# Side-chain changes in a minibinder against a Flavobacterium helix-turn-helix protein

## The starting interface

The starting design was a 78-residue minibinder, modelled with its helices 1 and 4 lying against a helix-turn-helix protein from Flavobacterium.

Target sequence: MNMVIGNKLKNLRKDKNMSQEQVADFLNISQSAYARMERGESTSWASHFTKICELFEIAPEELVKKEIVNDTEN

Starting design: SPPPATLKELILLLRAVIVAYPEAKDETKELIRLVESGKKEDLREAARRAAKLAEESRDLNEFAHTAFDYFVKAVRQH

Structure prediction before any mutation:
């Protein structure tokens, strides 16, 4: 199951205390384009895959692994 | 200026697909081999195989489907 990559992005961003705008700036895209990735409304994360791994300092395996914590789904 | 996705960056994406979608591990490793050759005919073959993998994975693994679909588009720009 990998349809939750948007949720993984949100959790990684929150763990680094970054706004959506800060992540979007790193990826050189608009805040709205990034927000769509987090909501699962865009597949453009594939073209930014290496920069996402770079920003969050994680291996590709970690970005695609499903076993995440989970916490603030509320 | 930043170039378009490099073949090396595409290999990194395919390495993630092997982990996320191990059911197509051997097929995905073969894509990596074709990309590593760098020859245009091998890149065209990789695109054809990846297009089939994208279709086969559509209902099985959303990450793999998205990654293969992007790979096809990116490789065809080379």
């Amino acid at each position: 199951m990998n349809m939750v990559i948007g949720n993984k992005l949100k959790n990684l961003r929150k763990d680094k205390n970054m706004s959506q705008e800060q992540v979007a700036d790193f990826l050189n895209i608009s805040q709205s384009a990034y927000a769509r990735m987090e909501r699962g409304e865009s597949t453009s994360w594939a073209s930014h895959f290496t920069k996402i791994c770079e920003l969050f300092e994680i291996a590709p395996e970690e970005l695609v692994k499903k076993e995440i914590v989970n916490d603030t789904e509320n | 200026s930043p170039p378009p996705a490099t073949l090396k960056e595409l290999i990194l994406l395919l390495r993630a697909v092997i982990v996320a979608y191990p059911e197509a591990k051997d097929e995905t490793k073969e894509l990596i081999r074709l990309v590593e050759s760098g020859k245009k005919e091998d890149l065209r073959e990789a695109a054809r195989r990846a297009a089939k993998l994208a279709e086969e994975s559509r209902d099985l693994n959303e990450f793999a489907h998205t990654a293969f679909d992007y790979f096809v588009k990116a490789v065809r720009q080379h």

Along binder helix 1, E9 rested against target T50, L12 against target T50 and P60, and L13 against target F49. Further on, A16 met target F49 and P60, V19 met target E61 and V64, and A20 also touched target V64. On binder helix 4, F63 sat among target I5, W45 and V64, T66 lay against target T43 and W45, and Y70 covered target A46 and S47.

All structures and effects described here came from computation, and none was measured by experiment. Each step changed the working design, meaning the best design up to that point. Residues belong to the binder unless marked as the target's.

## Helix 4 at positions 66 and 70

Step 1 was T66→V, and the mutant looked like an improvement in predicted binding. Valine touched target T43 and W45, just as threonine had. The two side chains are nearly the same shape, but valine has a methyl in place of the hydroxyl, which probably suited the neighbouring tryptophan ring better. V66 entered the working design.

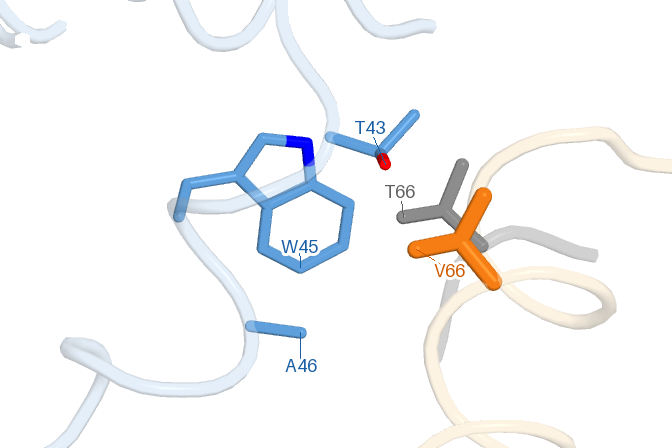
T66→V beside target T43, W45 and A46, with the old side chain in gray, the new one in orange and target residues in blue. Only one of the repeated predictions is pictured each time, with dashes for its possible hydrogen bonds; the discussion ignores those that don't recur across predictions.

Step 2 was Y70→T, and its predicted consequence was weakened binding. Tyrosine had lain across target A46 and S47, whereas the threonine variant could not be placed reliably on the target. A short, branched side chain may have been unable to cover the same surface. Y70 stayed.

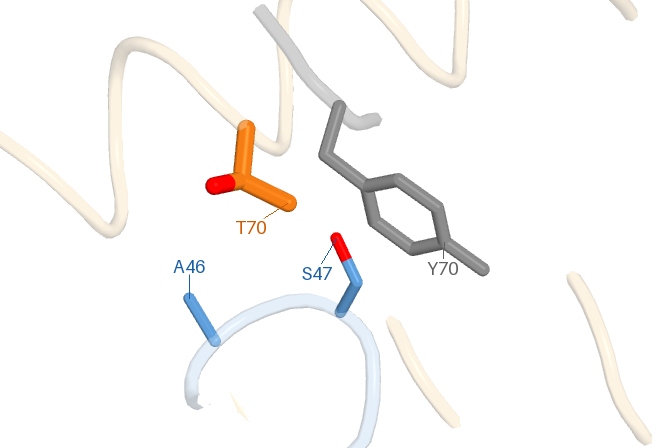
Y70→T with target A46 and S47.

Step 3 examined V66→E, and the result was a loss of computed binding relative to the working design. Glutamate still reached target T43 but gave up target W45. This suggested again that the spot beside the tryptophan preferred a nonpolar group, since a carboxylate is costly to withdraw from water. V66 was retained.

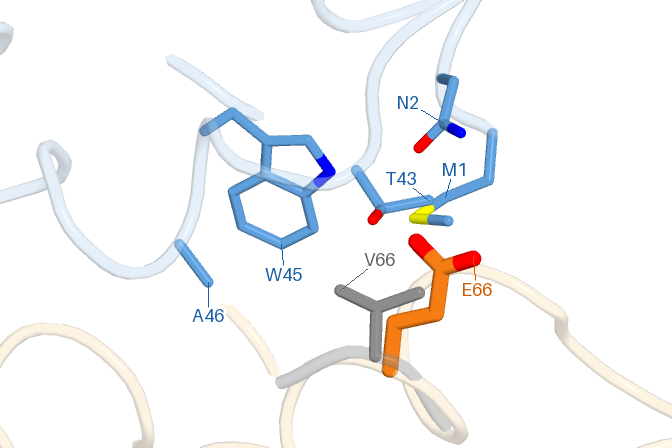
V66→E with nearby target residues, including T43, W45 and A46.

In step 4, the Y70→L mutant looked like a large setback in the prediction. The tyrosine's contacts with target A46 and S47 gave way to an uncertain binding arrangement. Hydrophobic character alone was apparently insufficient here, and the flat shape of a ring may have mattered more. The change was dropped.

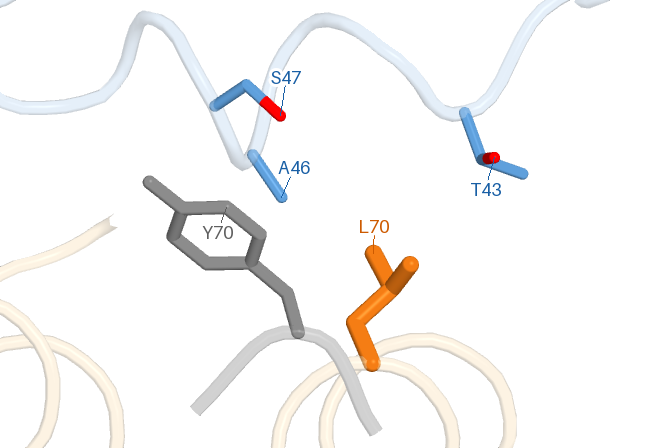
Y70→L with target T43, A46 and S47.

## The nonpolar faces of helices 1 and 4

The consequence of L12→A, in step 5, was weaker modelled binding. Leucine had leaned on target T50 and P60, while alanine only grazed these and target F49. Nearby R15 also lost its packing against target P60 and E61. Leucine's length probably filled the space between the chains and helped seat that stretch of helix. L12 was kept.

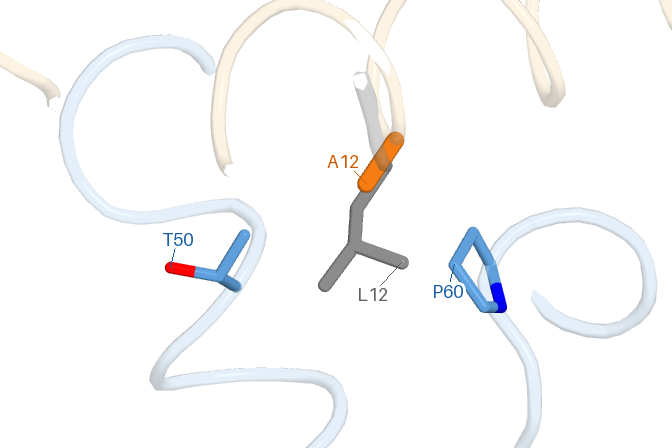
L12→A with target T50 and P60.

Step 6 tested L12→F + L13→R + V66→L, and predicted binding fell far below that of the working design. The original residues had touched target T50 and P60, target F49, and target T43 and W45, respectively. No dependable complex emerged for the variant. Extra bulk at 12 or 66, or a charge beside target F49, could each have contributed, but their effects were not separable. None was adopted.

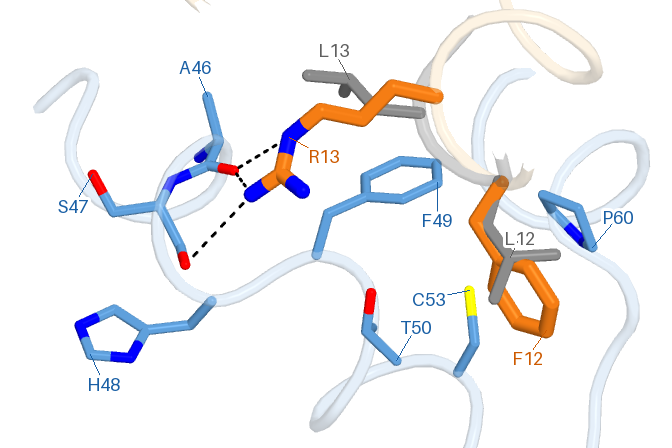
L12→F and L13→R with surrounding target residues, including F49, T50 and P60.

In step 7, the L12→I + A16→F + F63→L mutant looked like a move backward for expected binding. I12 added target F49 to the leucine's partners. F16 kept target F49, P60 and V64, which alanine touched in the working design, and extended to target I5 and W45. Meanwhile L63 held target I5 and W45 but lost target F49 and V64, and A20 lost target V64 too. The new ring may have taken space from its neighbours, although no single change could be blamed. All three were discarded.

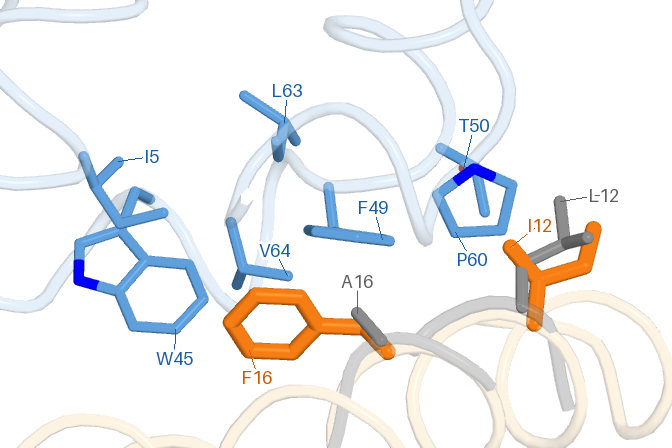
A16→F and L12→I among target residues including I5, W45, F49, T50, P60 and V64.

Step 8 combined A20→V + E62→S + Y70→H, with weakened binding as the computed consequence. V20 kept target V64 and added target M1. E62 had rested against target N2, whereas serine only brushed target M1. H70 kept the tyrosine's partners, target A46 and S47. These contacts did not single out a cause, and the working design stood.

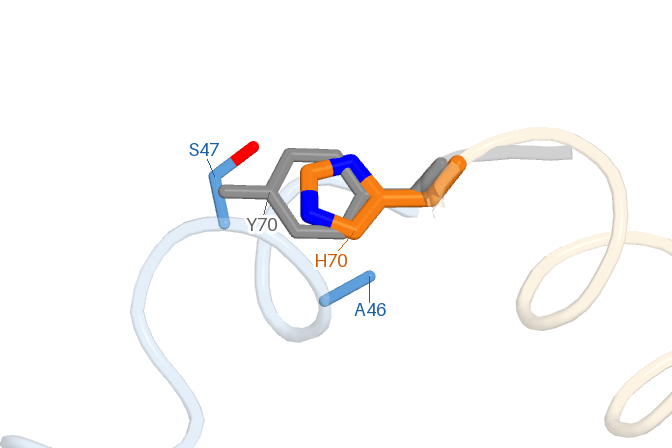
Y70→H, one of the combined changes, with target A46 and S47.

Binding of the L13→Q variant was examined in step 9, and the prediction was a loss against the working design. Glutamine touched target F49 as leucine had, so the difference presumably lay in the chemistry of the contact. A polar amide is generally a poorer neighbour for a phenyl ring than a hydrocarbon branch. L13 remained.

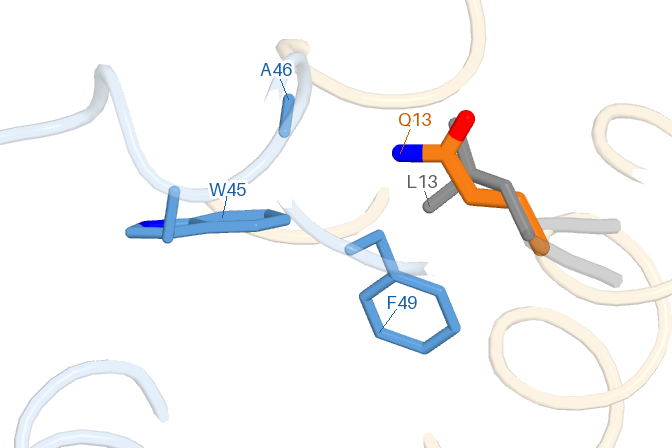
L13→Q with target W45, A46 and F49.

## Contacts made by positions 15 and 70

The R15→Q mutant of step 10 looked like a setback for modelled binding. Arginine had lain against target P60 and E61 and formed a salt bridge with the latter. Glutamine made no lasting contact with the target, and A16 also lost touch with target V64. Both the reach and the positive charge of arginine probably helped here. R15 was kept.

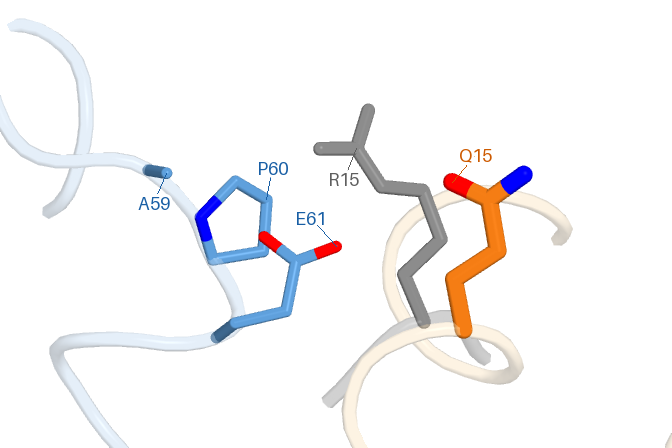
R15→Q with target A59, P60 and E61.

Step 11 made Y70→H alone, and the predicted consequence was roughly preserved binding. Histidine covered target A46 and S47 as tyrosine did. Set beside the threonine and leucine results, this pointed to a preference for a flat aromatic ring. It also suggested that the loss in step 8 involved A20→V, E62→S or the combination. With no clear gain, Y70 stayed.

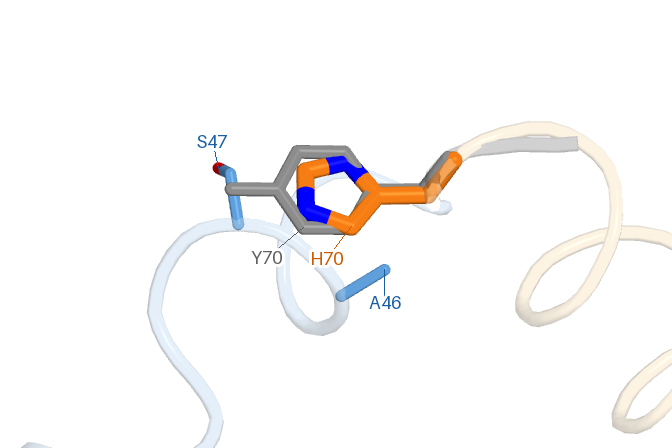
Y70→H on its own, with target A46 and S47.

## Position 63 and helix 1

Step 12 examined F63→V, and the result was a predicted gain over the working design. Valine kept target I5, W45 and V64 but no longer reached target F49. L12 also lost its packing against target P60, and R15 its packing against target P60 and E61. These losses did not explain the gain. V63 was carried forward.

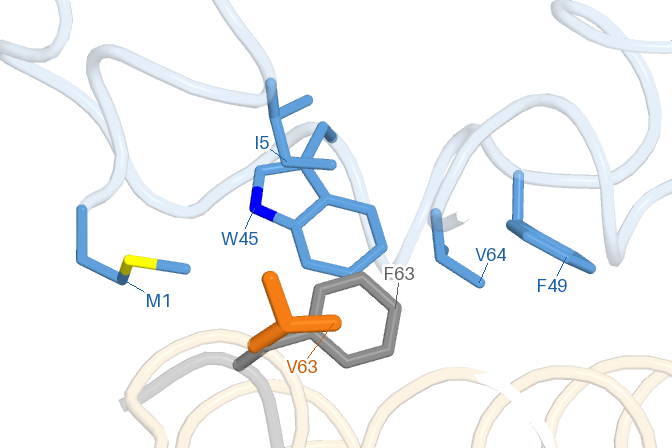
F63→V with target M1, I5, W45, F49 and V64.

In step 13, the A16→G mutant looked far worse in the prediction. Alanine had nestled against target P60 and V64, and without its methyl the binder had no reliable placement. Glycine both removes packing surface and makes a helix more flexible, either of which might have hurt in this version of the binder. The change was not adopted at this step.

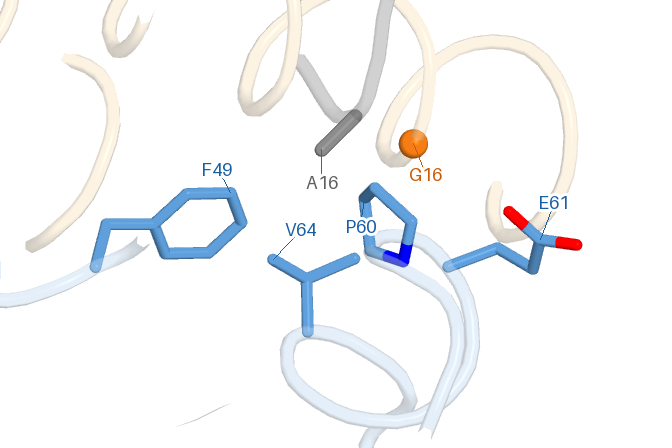
A16→G with target F49, P60, E61 and V64.

Step 14 brought E9→D + A16→G + V63→F, and the computed consequence was strengthened binding. Where glutamate had simply rested against target T50, the shorter aspartate formed a hydrogen bond to it. G16 only skimmed target P60 and V64, while the restored F63 regained target F49. Elsewhere, L12 gained packing against target T50 and P60, and R15 against target P60.

The glycine that had fared so poorly alone was therefore tolerated in this company. Perhaps it let helix 1 settle differently once D9 and F63 supported the interface, but the gain could not be assigned to one change. All three entered the working design.

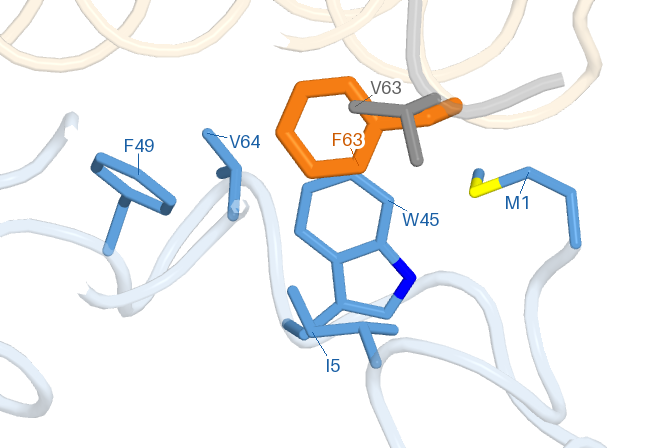
V63→F with target M1, I5, W45, F49 and V64.

Step 15 tested L10→I, and modelled binding rose above that of the working design. Neither side chain made a persistent contact with the target. However, K8 now touched target T50, D9 gained a hydrogen bond to that residue's backbone, and L13 reached target W45. The effect was presumably indirect, perhaps a small shift in how helix 1 sat. I10 was carried forward.

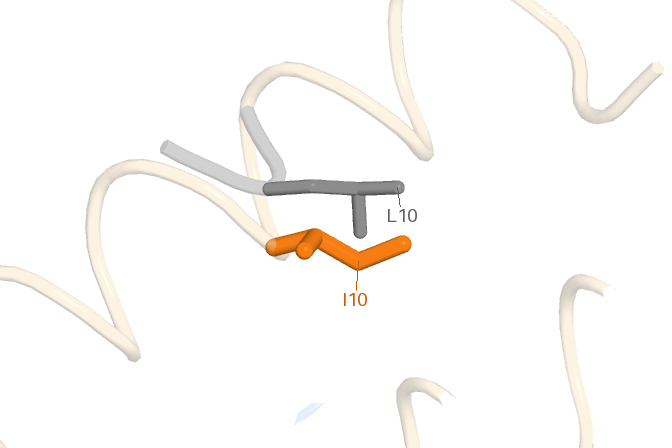
L10→I, with no target residue near enough to be drawn.

In step 16, the G16→A mutant looked like a large move backward in predicted binding. Alanine made fuller contact than glycine, meeting target F49, P60 and V64. Yet K8 lost target T50, D9 lost its hydrogen bond to that residue's backbone, and L12 lost target F49. The methyl that earlier designs had accommodated may now have acted as a wedge, with D9 and I10 in place. G16 stayed.

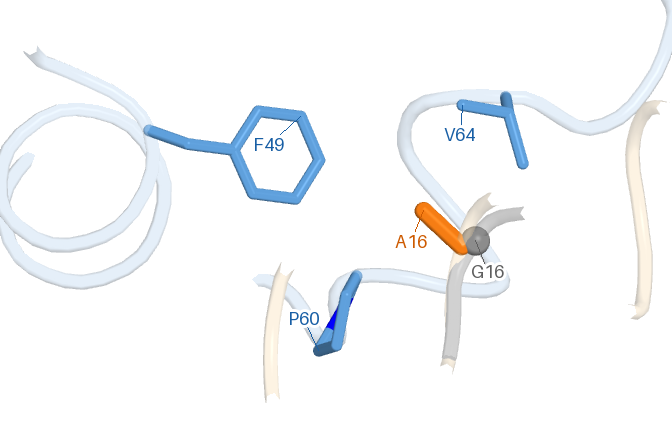
G16→A with target F49, P60 and V64.

Step 17 was R15→W + G16→E + Y70→N, and its expected consequence was greatly weakened binding. The variant had no trustworthy position on the target. It removed the arginine that paired with target E61, put a charge near nonpolar target P60 and V64, and took away the ring over target A46 and S47. Any of these could have contributed, and none was kept.

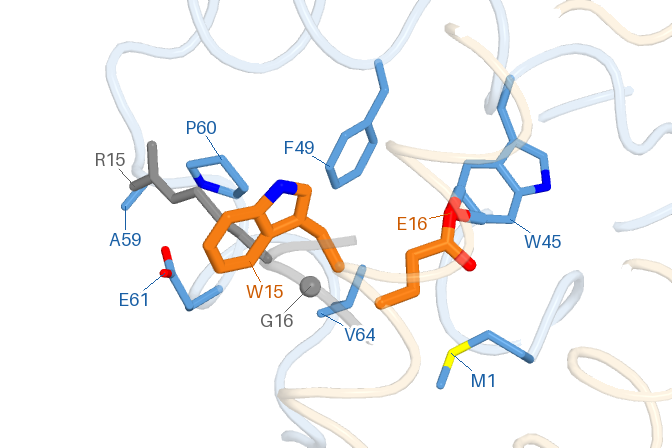
G16→E and R15→W with target residues including F49, P60, E61 and V64.

## The whole interface

The best design overall was the one from step 15. It differed from the start by E9→D + L10→I + A16→G + T66→V, was predicted to bind far better, and had a confidently modelled interface.

Final design: SPPPATLKDIILLLRGVIVAYPEAKDETKELIRLVESGKKEDLREAARRAAKLAEESRDLNEFAHVAFDYFVKAVRQH

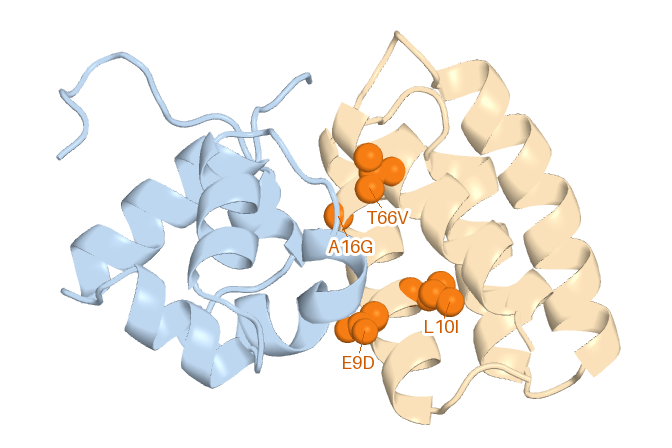
The final complex, with the target in pale blue, the binder in pale orange and side chains that differ from the start as orange spheres.

The predictions favored a largely nonpolar binder face over target W45, F49, P60 and V64. On helix 1 this meant leucines at 12 and 13, with V19 and A20 beside target V64. Polar contacts accompanied them: D9 hydrogen-bonded to target T50, with K8 alongside, and R15 formed a salt bridge with target E61. On helix 4 they favored valine at 66, an aromatic ring (tyrosine or histidine) at 70, and a hydrophobic residue at 63.

Positions 16 and 63 had to be judged with the rest of the sequence. Valine at 63 outperformed phenylalanine while E9 and A16 were present, but the best design paired F63 with D9, G16 and the indirectly helpful I10, and there even alanine at 16 was strongly disfavored. The predictions also argued against shortening L12, placing polar side chains at 13 or 66, giving up the arginine at 15, or removing the ring at 70.